# Mutating a minibinder against DNA polymerase III subunit beta

The target is a protein from Alphaproteobacteria listed as DNA polymerase III subunit beta, possibly a single domain of it. Its site is largely helical, mixing hydrophobic side chains with charged and polar ones.

Target sequence: MKAEEAIAVLRRNRALLESRGIRHAALFGSVARGEADEASDLDILIEFEPGAHVDLFTYAGVKQAVADLFSGRVDVVNKAALKEHLRQPVAAEAVYAF

Starting binder, 74 residues: SNLSPEQAVKILLKDVPNFSEEQVIQLAIFILKHNLDKKLSDEFERVIASDPELLKKVKKAMKEYLKRRKEENQ

Modelled complex:
């Protein structure tokens, strides 16, 4: 799947994703860089609303809801859970849907 | 969402390398609390085995949880 197609899917579902507490959603990784092949996962970065209390199992449901928007393999990552050394590189390549 | 405990753990296991120590312990306790399948608990242990100090702390927390649960059931 190309980056434009994945962005369109995220944008079409913005209201659903926001209802789950997501403030921002973006692509990162090989699809965002235009380097994806058929074996590549779709890497999606999410940010929750400030001050949201999201326990791990609510988070699991949110990851699944995002993944269910796509037919292929999807890896959903919470920006707040990124290790410190990964925050800037991921932010630099991220392509935000909203 | 209407995820079962087993489905939630399978989803979370993929993200464990990014978890804090506290989050890993919370996941371990959840696995014990719901008496989840041995395959899942073995996979969890395998995922964290690359960090032996984390593994020791997690096993200590699991043992303390089981001790407390036994005392509450008496």
């Amino acid at each position: 799947m190309k980056a434009e197609e994945a962005i369109a899917v995220l944008r079409r579902n913005r209201a659903l994703l926001e209802s789950r507490g997501i403030r921002h959603a973006a692509l990162f990784g090989s699809v965002a860089r235009g380097e994806a092949d058929e074996a590549s996962d779709l890497d999606i970065l999410i940010e929750f609303e400030p001050g949201a209390h999201v326990d791990l199992f609510t988070y699991a449901g949110v990851k699944q809801a995002v993944a269910d928007l796509f037919s292929g393999r999807v890896d959903v990552v919470n920006k707040a859970a990124l290790k410190e050394h990964l925050r800037q590189p991921v932010a630099a390549e991220a392509v935000y849907a909203f | 969402s209407n995820l079962s405990p087993e489905q939630a753990v399978k989803i979370l296991l993929k993200d464990v390398p990014n978890f804090s120590e506290e989050q890993v312990i919370q996941l371990a306790i959840f696995i014990l609390k719901h008496n989840l399948d041995k395959k899942l608990s073995d996979e969890f242990e395998r995922v964290i085995a690359s960090d032996p100090e984390l593994l020791k702390k997690v096993k200590k927390a699991m043992k303390e949880y089981l001790k407390r649960r036994k005392e509450e059931n008496q």

All structures and outcomes here are computed predictions, untested by experiment. Each variant is made from and compared with the parent sequence, the best design so far. Mutations are always in the binder.

## Serine 1 to asparagine, alanine 8 to leucine

The starting binder has no reliable placement on the target. Do a new first residue and a bulkier side chain in helix 1 help?

The variant ranks lower. It too lacks a dependable pose, so contacts cannot explain why.

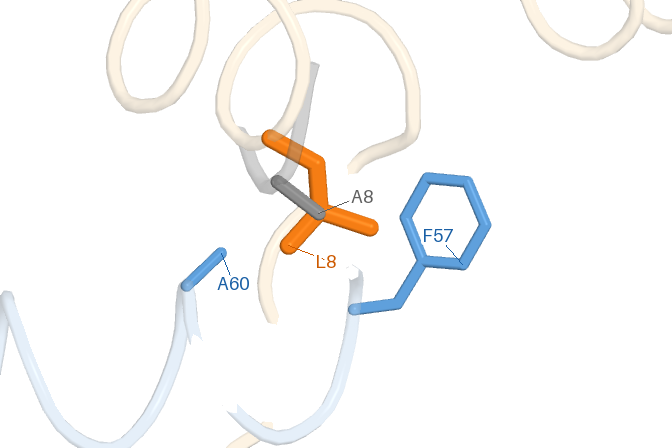
Alanine 8 to leucine near target Phe57 and Ala60, with the old side chain gray, the new orange and target residues blue. These views use one predicted model apiece and draw its polar contacts as dashes; some don't hold up in repeat predictions, and the text doesn't count them.

## Serine 41 to glutamate, serine 50 to alanine

What comes of replacing two helix 3 serines, neither with established contacts?

Predicted binding is essentially unchanged, and the binder's placement remains uncertain.

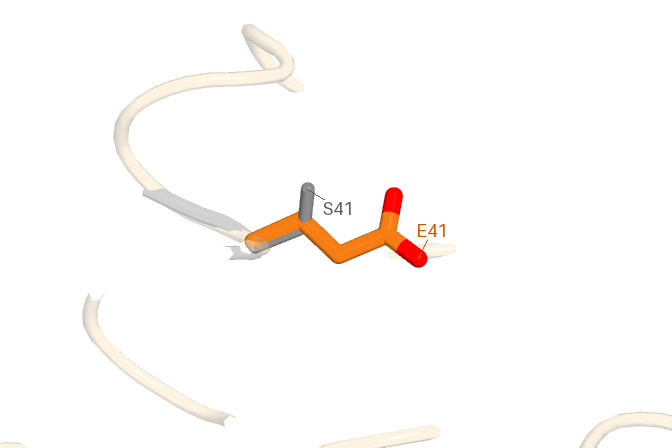
Serine 41 to glutamate, old binder overlaid on the new pose, with no target residue close enough to draw.

## Glutamine 23 to threonine, aspartate 37 to serine

With contacts still unknown, what follows from shortening a helix 2 side chain and removing a loop charge?

Predicted affinity rises sharply, and both mutations are kept. A credible pose emerges, with Thr23 against target Ala81 and Ser37 making no lasting contact. Threonine's methyl group may suit the small, nonpolar alanine, although either mutation could be responsible.

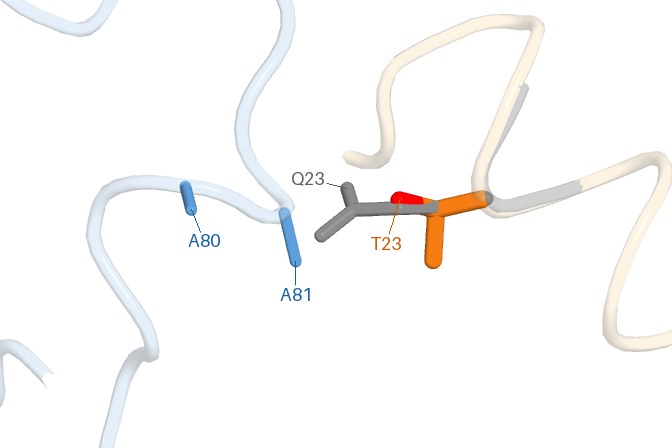
Glutamine 23 to threonine by target Ala80 and Ala81, old binder overlaid on the new pose.

## Leucine 12 to methionine, phenylalanine 19 to glutamine

Leu12 nestles among target Leu56, Tyr59, Ala60 and Lys63, while Phe19 meets target Tyr59 and Ala81. Can methionine and glutamine stand in?

The variant ranks far worse and can no longer be placed reliably. A more flexible chain at 12 and a polar amide at 19 probably weaken a hydrophobic cluster.

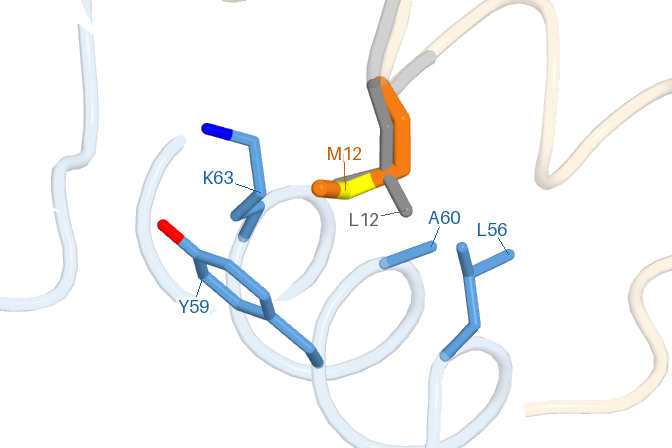
Leucine 12 to methionine among target Leu56, Tyr59, Ala60 and Lys63.

## Proline 5 to methionine, serine 20 to phenylalanine

Pro5 rests on target Phe57, and Ser20 forms a backbone-to-backbone hydrogen bond with target Ala81. How do larger hydrophobic residues fare?

Predicted affinity falls steeply, leaving no trustworthy pose. Proline's rigid ring may both start helix 1 and fit the aromatic face, but its loss is not tested alone.

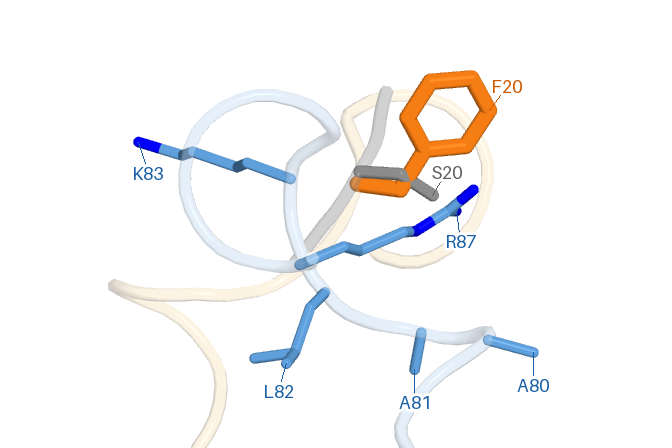
Serine 20 to phenylalanine near target Ala80, Ala81 and Arg87.

## Serine 4 to aspartate, serine 20 to phenylalanine

Ser4 only grazes target Phe57. What if aspartate there accompanies the same replacement of Ser20, the backbone partner of target Ala81?

Predicted binding is reduced. Both positions keep their contacts, but binder Thr23 loses target Ala81, suggesting that the bulky ring disturbs nearby packing.

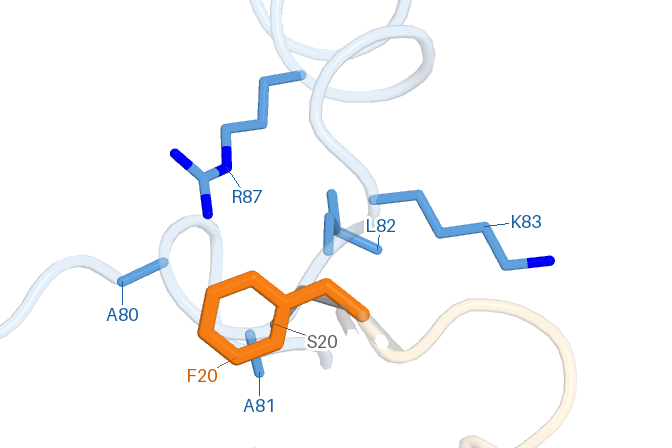
Serine 20 to phenylalanine beside target Ala81, Leu82 and Lys83.

## Serine 4 to aspartate, isoleucine 11 to alanine

Ile11 lies against target Ala60 and Lys63. What does trimming it do, again alongside Asp4?

This pair ranks lower. Asp4 still skims target Phe57, while Ala11 scarcely reaches isoleucine's former partners. Lost hydrophobic contact is a plausible cause, though Asp4, shared with the previous variant, may contribute.

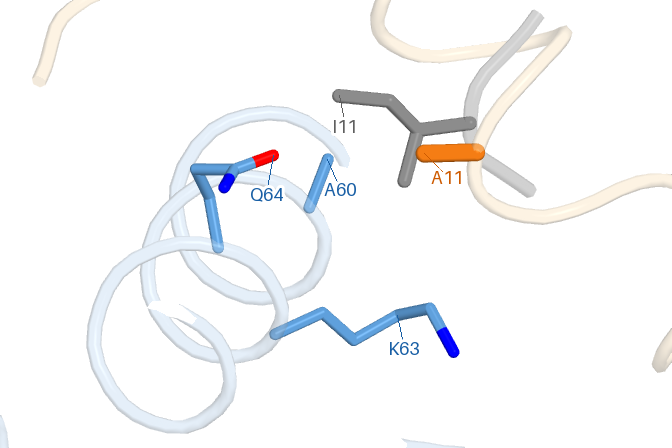
Isoleucine 11 to alanine facing target Ala60, Lys63 and Gln64.

## Threonine 23 to phenylalanine, glutamine 26 to lysine

Thr23 contacts target Ala81, and Gln26 brushes target Leu56. Do an aromatic ring and a positive charge make a difference?

The ranking hardly moves, so the parent sequence stays. Phe23 reaches target Tyr59 as well as Ala81, and Lys26 remains peripheral. An added contact need not bring a gain.

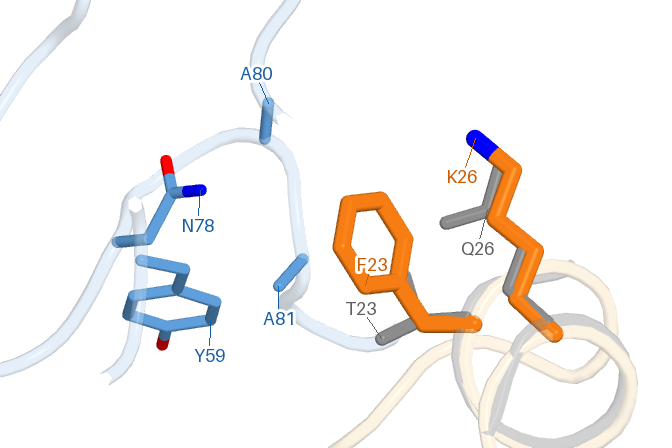
Threonine 23 to phenylalanine and glutamine 26 to lysine, with target Tyr59 and Ala81.

## Alanine 8 to threonine, glutamine 26 to lysine

Ala8 sits against target Phe57. What happens when it grows to threonine while lysine again replaces the peripheral Gln26?

Predicted affinity increases greatly, and both mutations enter the parent sequence. Thr8 spans target Leu56, Phe57 and Ala60, and binder Ile11 gains target Gln64. Lys26 still only brushes target Leu56, so a snugger fit at position 8 is the likelier explanation, though unproven.

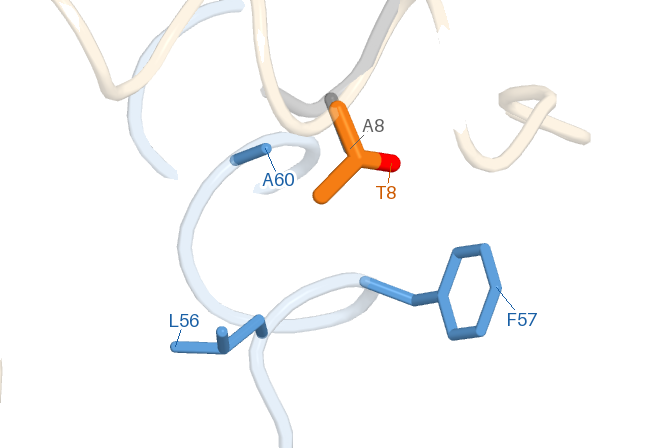
Alanine 8 to threonine amid target Leu56, Phe57 and Ala60.

## Isoleucine 11 to valine, asparagine 18 to glutamine

Ile11 now touches target Ala60, Lys63 and Gln64, while Asn18 meets target Leu86 and shares a backbone hydrogen bond with target Lys83. Do conservative replacements matter?

Predicted binding stays about level, and neither is adopted. Val11 keeps the same partners, Gln18 retains the bond while trading target Leu86 for Leu82, and binder Leu3 gains target Gln64. Valine apparently preserves packing that alanine could not.

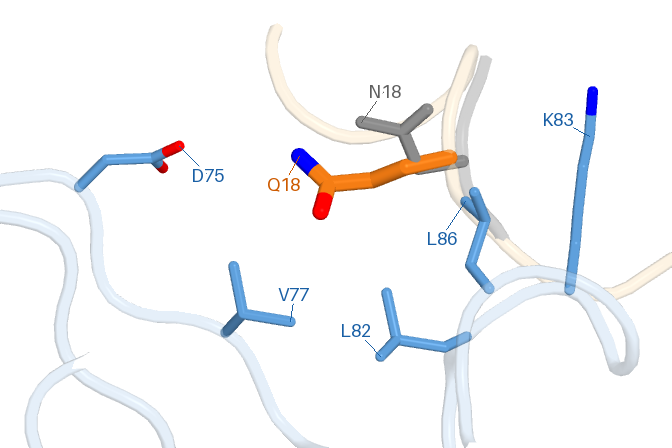
Asparagine 18 to glutamine near target Leu82, Lys83 and Leu86.

## Valine 16 to alanine, leucine 54 to isoleucine

Neither Val16 in helix 1 nor Leu54 in helix 4 touches the target consistently. How does changing them play out?

The variant ranks higher and becomes the parent sequence. Ala16 stays off the interface, Ile54 lightly touches target Lys83, and binder Asp51 gains a salt bridge to that lysine. Altered internal packing may bring the opposite charges together.

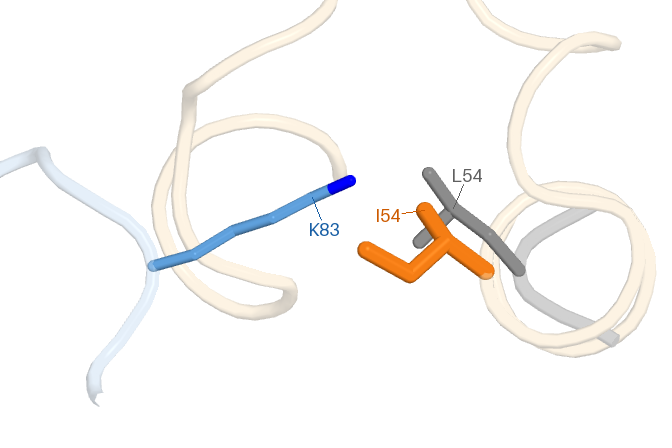
Leucine 54 to isoleucine near target Lys83.

## Aspartate 15 to glycine, serine 20 to glycine

Asp15 forms a salt bridge with target Lys63 but lies near the like-charged target Asp75, and Ser20 bonds to target Ala81. What does removing both side chains do?

Predicted affinity holds roughly steady, and the parent sequence stands. Gly20 keeps the backbone bond, which needs no side chain. Gly15 loses attraction and repulsion together, and these perhaps cancel.

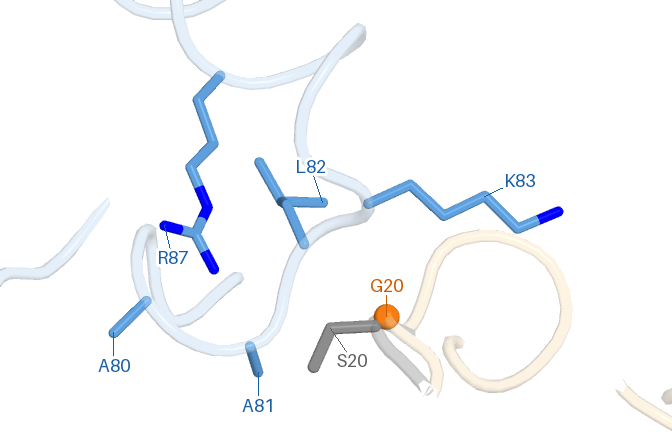
Serine 20 to glycine beside target Ala80, Ala81 and Leu82.

## Alanine 28 to glycine, leucine 32 to alanine

These helix 2 residues make no persistent target contact. Does shrinking them register?

The variant ranks about the same and is not retained. Both replacements also stay off the interface, which may explain the tolerance.

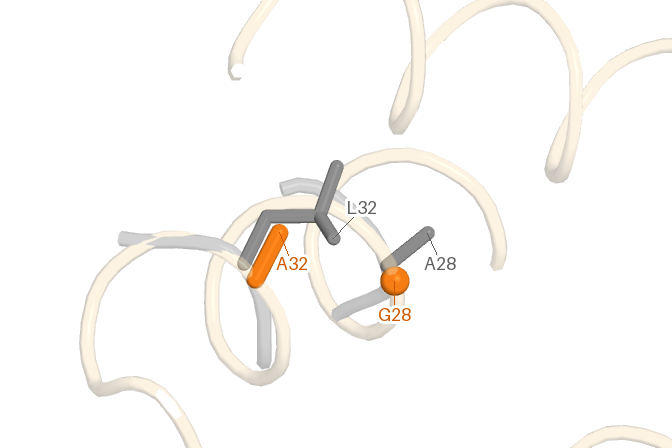
Alanine 28 to glycine and leucine 32 to alanine, with no target residue near enough to show.

## Proline 17 to alanine, aspartate 51 to glutamate

Target Lys83 engages both the Pro17 backbone and the Asp51 charge. How do alanine and a longer acid compare?

Predicted affinity decreases. The hydrogen bond and salt bridge both survive, so the contacts leave this unexplained. Added flexibility is one possibility.

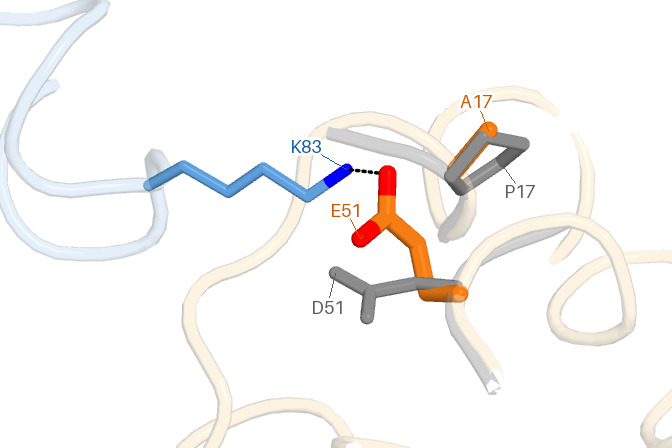
Aspartate 51 to glutamate and proline 17 to alanine around target Lys83.

## Proline 5 to alanine, threonine 8 to lysine

Pro5 and Thr8 share target Phe57, with Thr8 also meeting target Leu56 and Ala60. How does this patch respond to alanine and lysine?

Predicted binding is greatly reduced, and the pose becomes uncertain. A long, charged lysine probably suits this nonpolar patch poorly, and losing the proline may add to the cost.

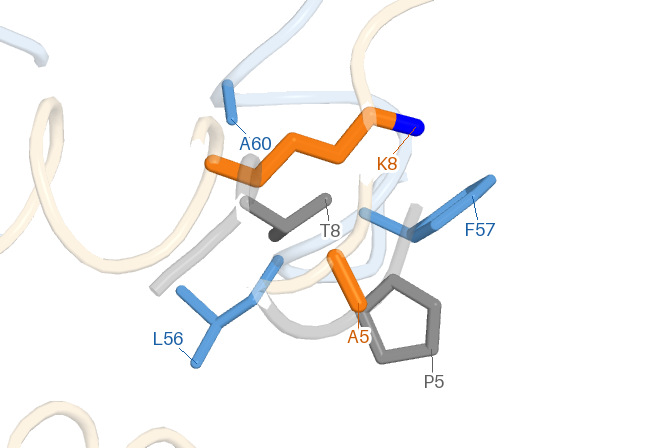
Threonine 8 to lysine and proline 5 to alanine by target Leu56, Phe57 and Ala60.

## Threonine 8 to isoleucine, phenylalanine 19 to leucine

Thr8 occupies that same patch, while Phe19 bridges target Tyr59 and Ala81. What do two aliphatic replacements bring?

The variant ranks far lower. Ile8 keeps threonine's partners, but Leu19 loses target Tyr59. Binder Pro5 and His34 also leave target Phe57, and binder Ile11 leaves target Gln64. Extra bulk at 8 may push neighbours away, while leucine may lack the ring's reach.

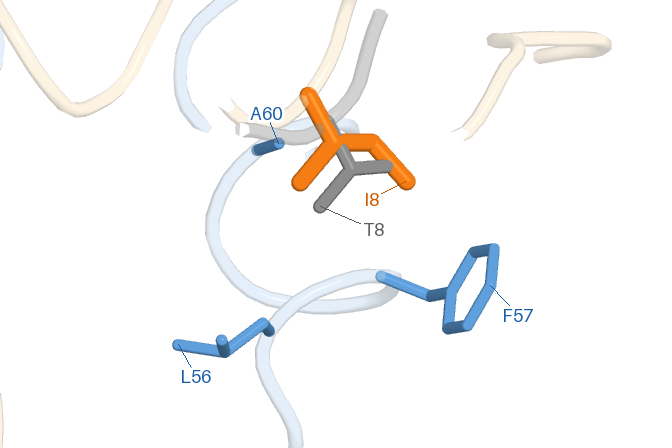
Threonine 8 to isoleucine against target Leu56, Phe57 and Ala60.

## What this target wants from a binder

The best design ranks far above the start and carries Thr8, Ala16, Thr23, Lys26, Ser37 and Ile54.

Final sequence: SNLSPEQTVKILLKDAPNFSEETVIKLAIFILKHNLSKKLSDEFERVIASDPEILKKVKKAMKEYLKRRKEENQ

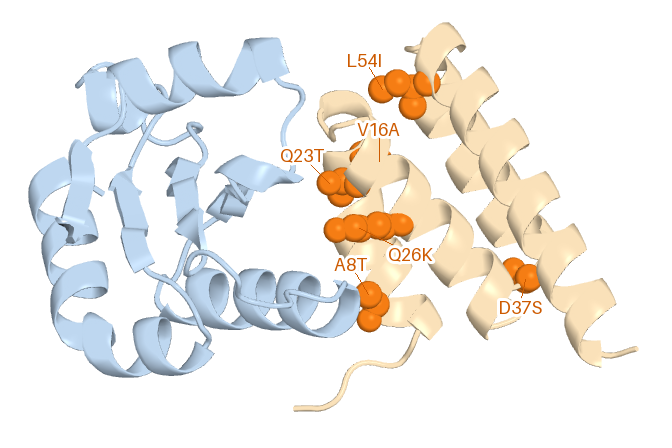
The final complex, target pale blue and binder pale orange, with side chains that differ from the start as orange spheres.

The predictions favor close, largely nonpolar coverage of target Leu56, Phe57, Tyr59 and Ala60. On the binder, that means proline at 5, compact threonine at 8, isoleucine or valine at 11, leucine at 12 and an aromatic ring at 19, supported by Leu3, Leu27, Phe30 and His34.

Farther along, binder positions 17, 18 and 20 make backbone hydrogen bonds to target Lys83 or Ala81. Binder position 23 accepts threonine or phenylalanine, and Asp51 supplies a countercharge for target Lys83.

Because the mutations come in pairs, individual preferences remain inferences. The predictions argue against bulky or charged residues at 8, phenylalanine at 20, alanine at 11, glutamate at 51, and replacing binder Pro5, Leu12, Pro17 or Phe19.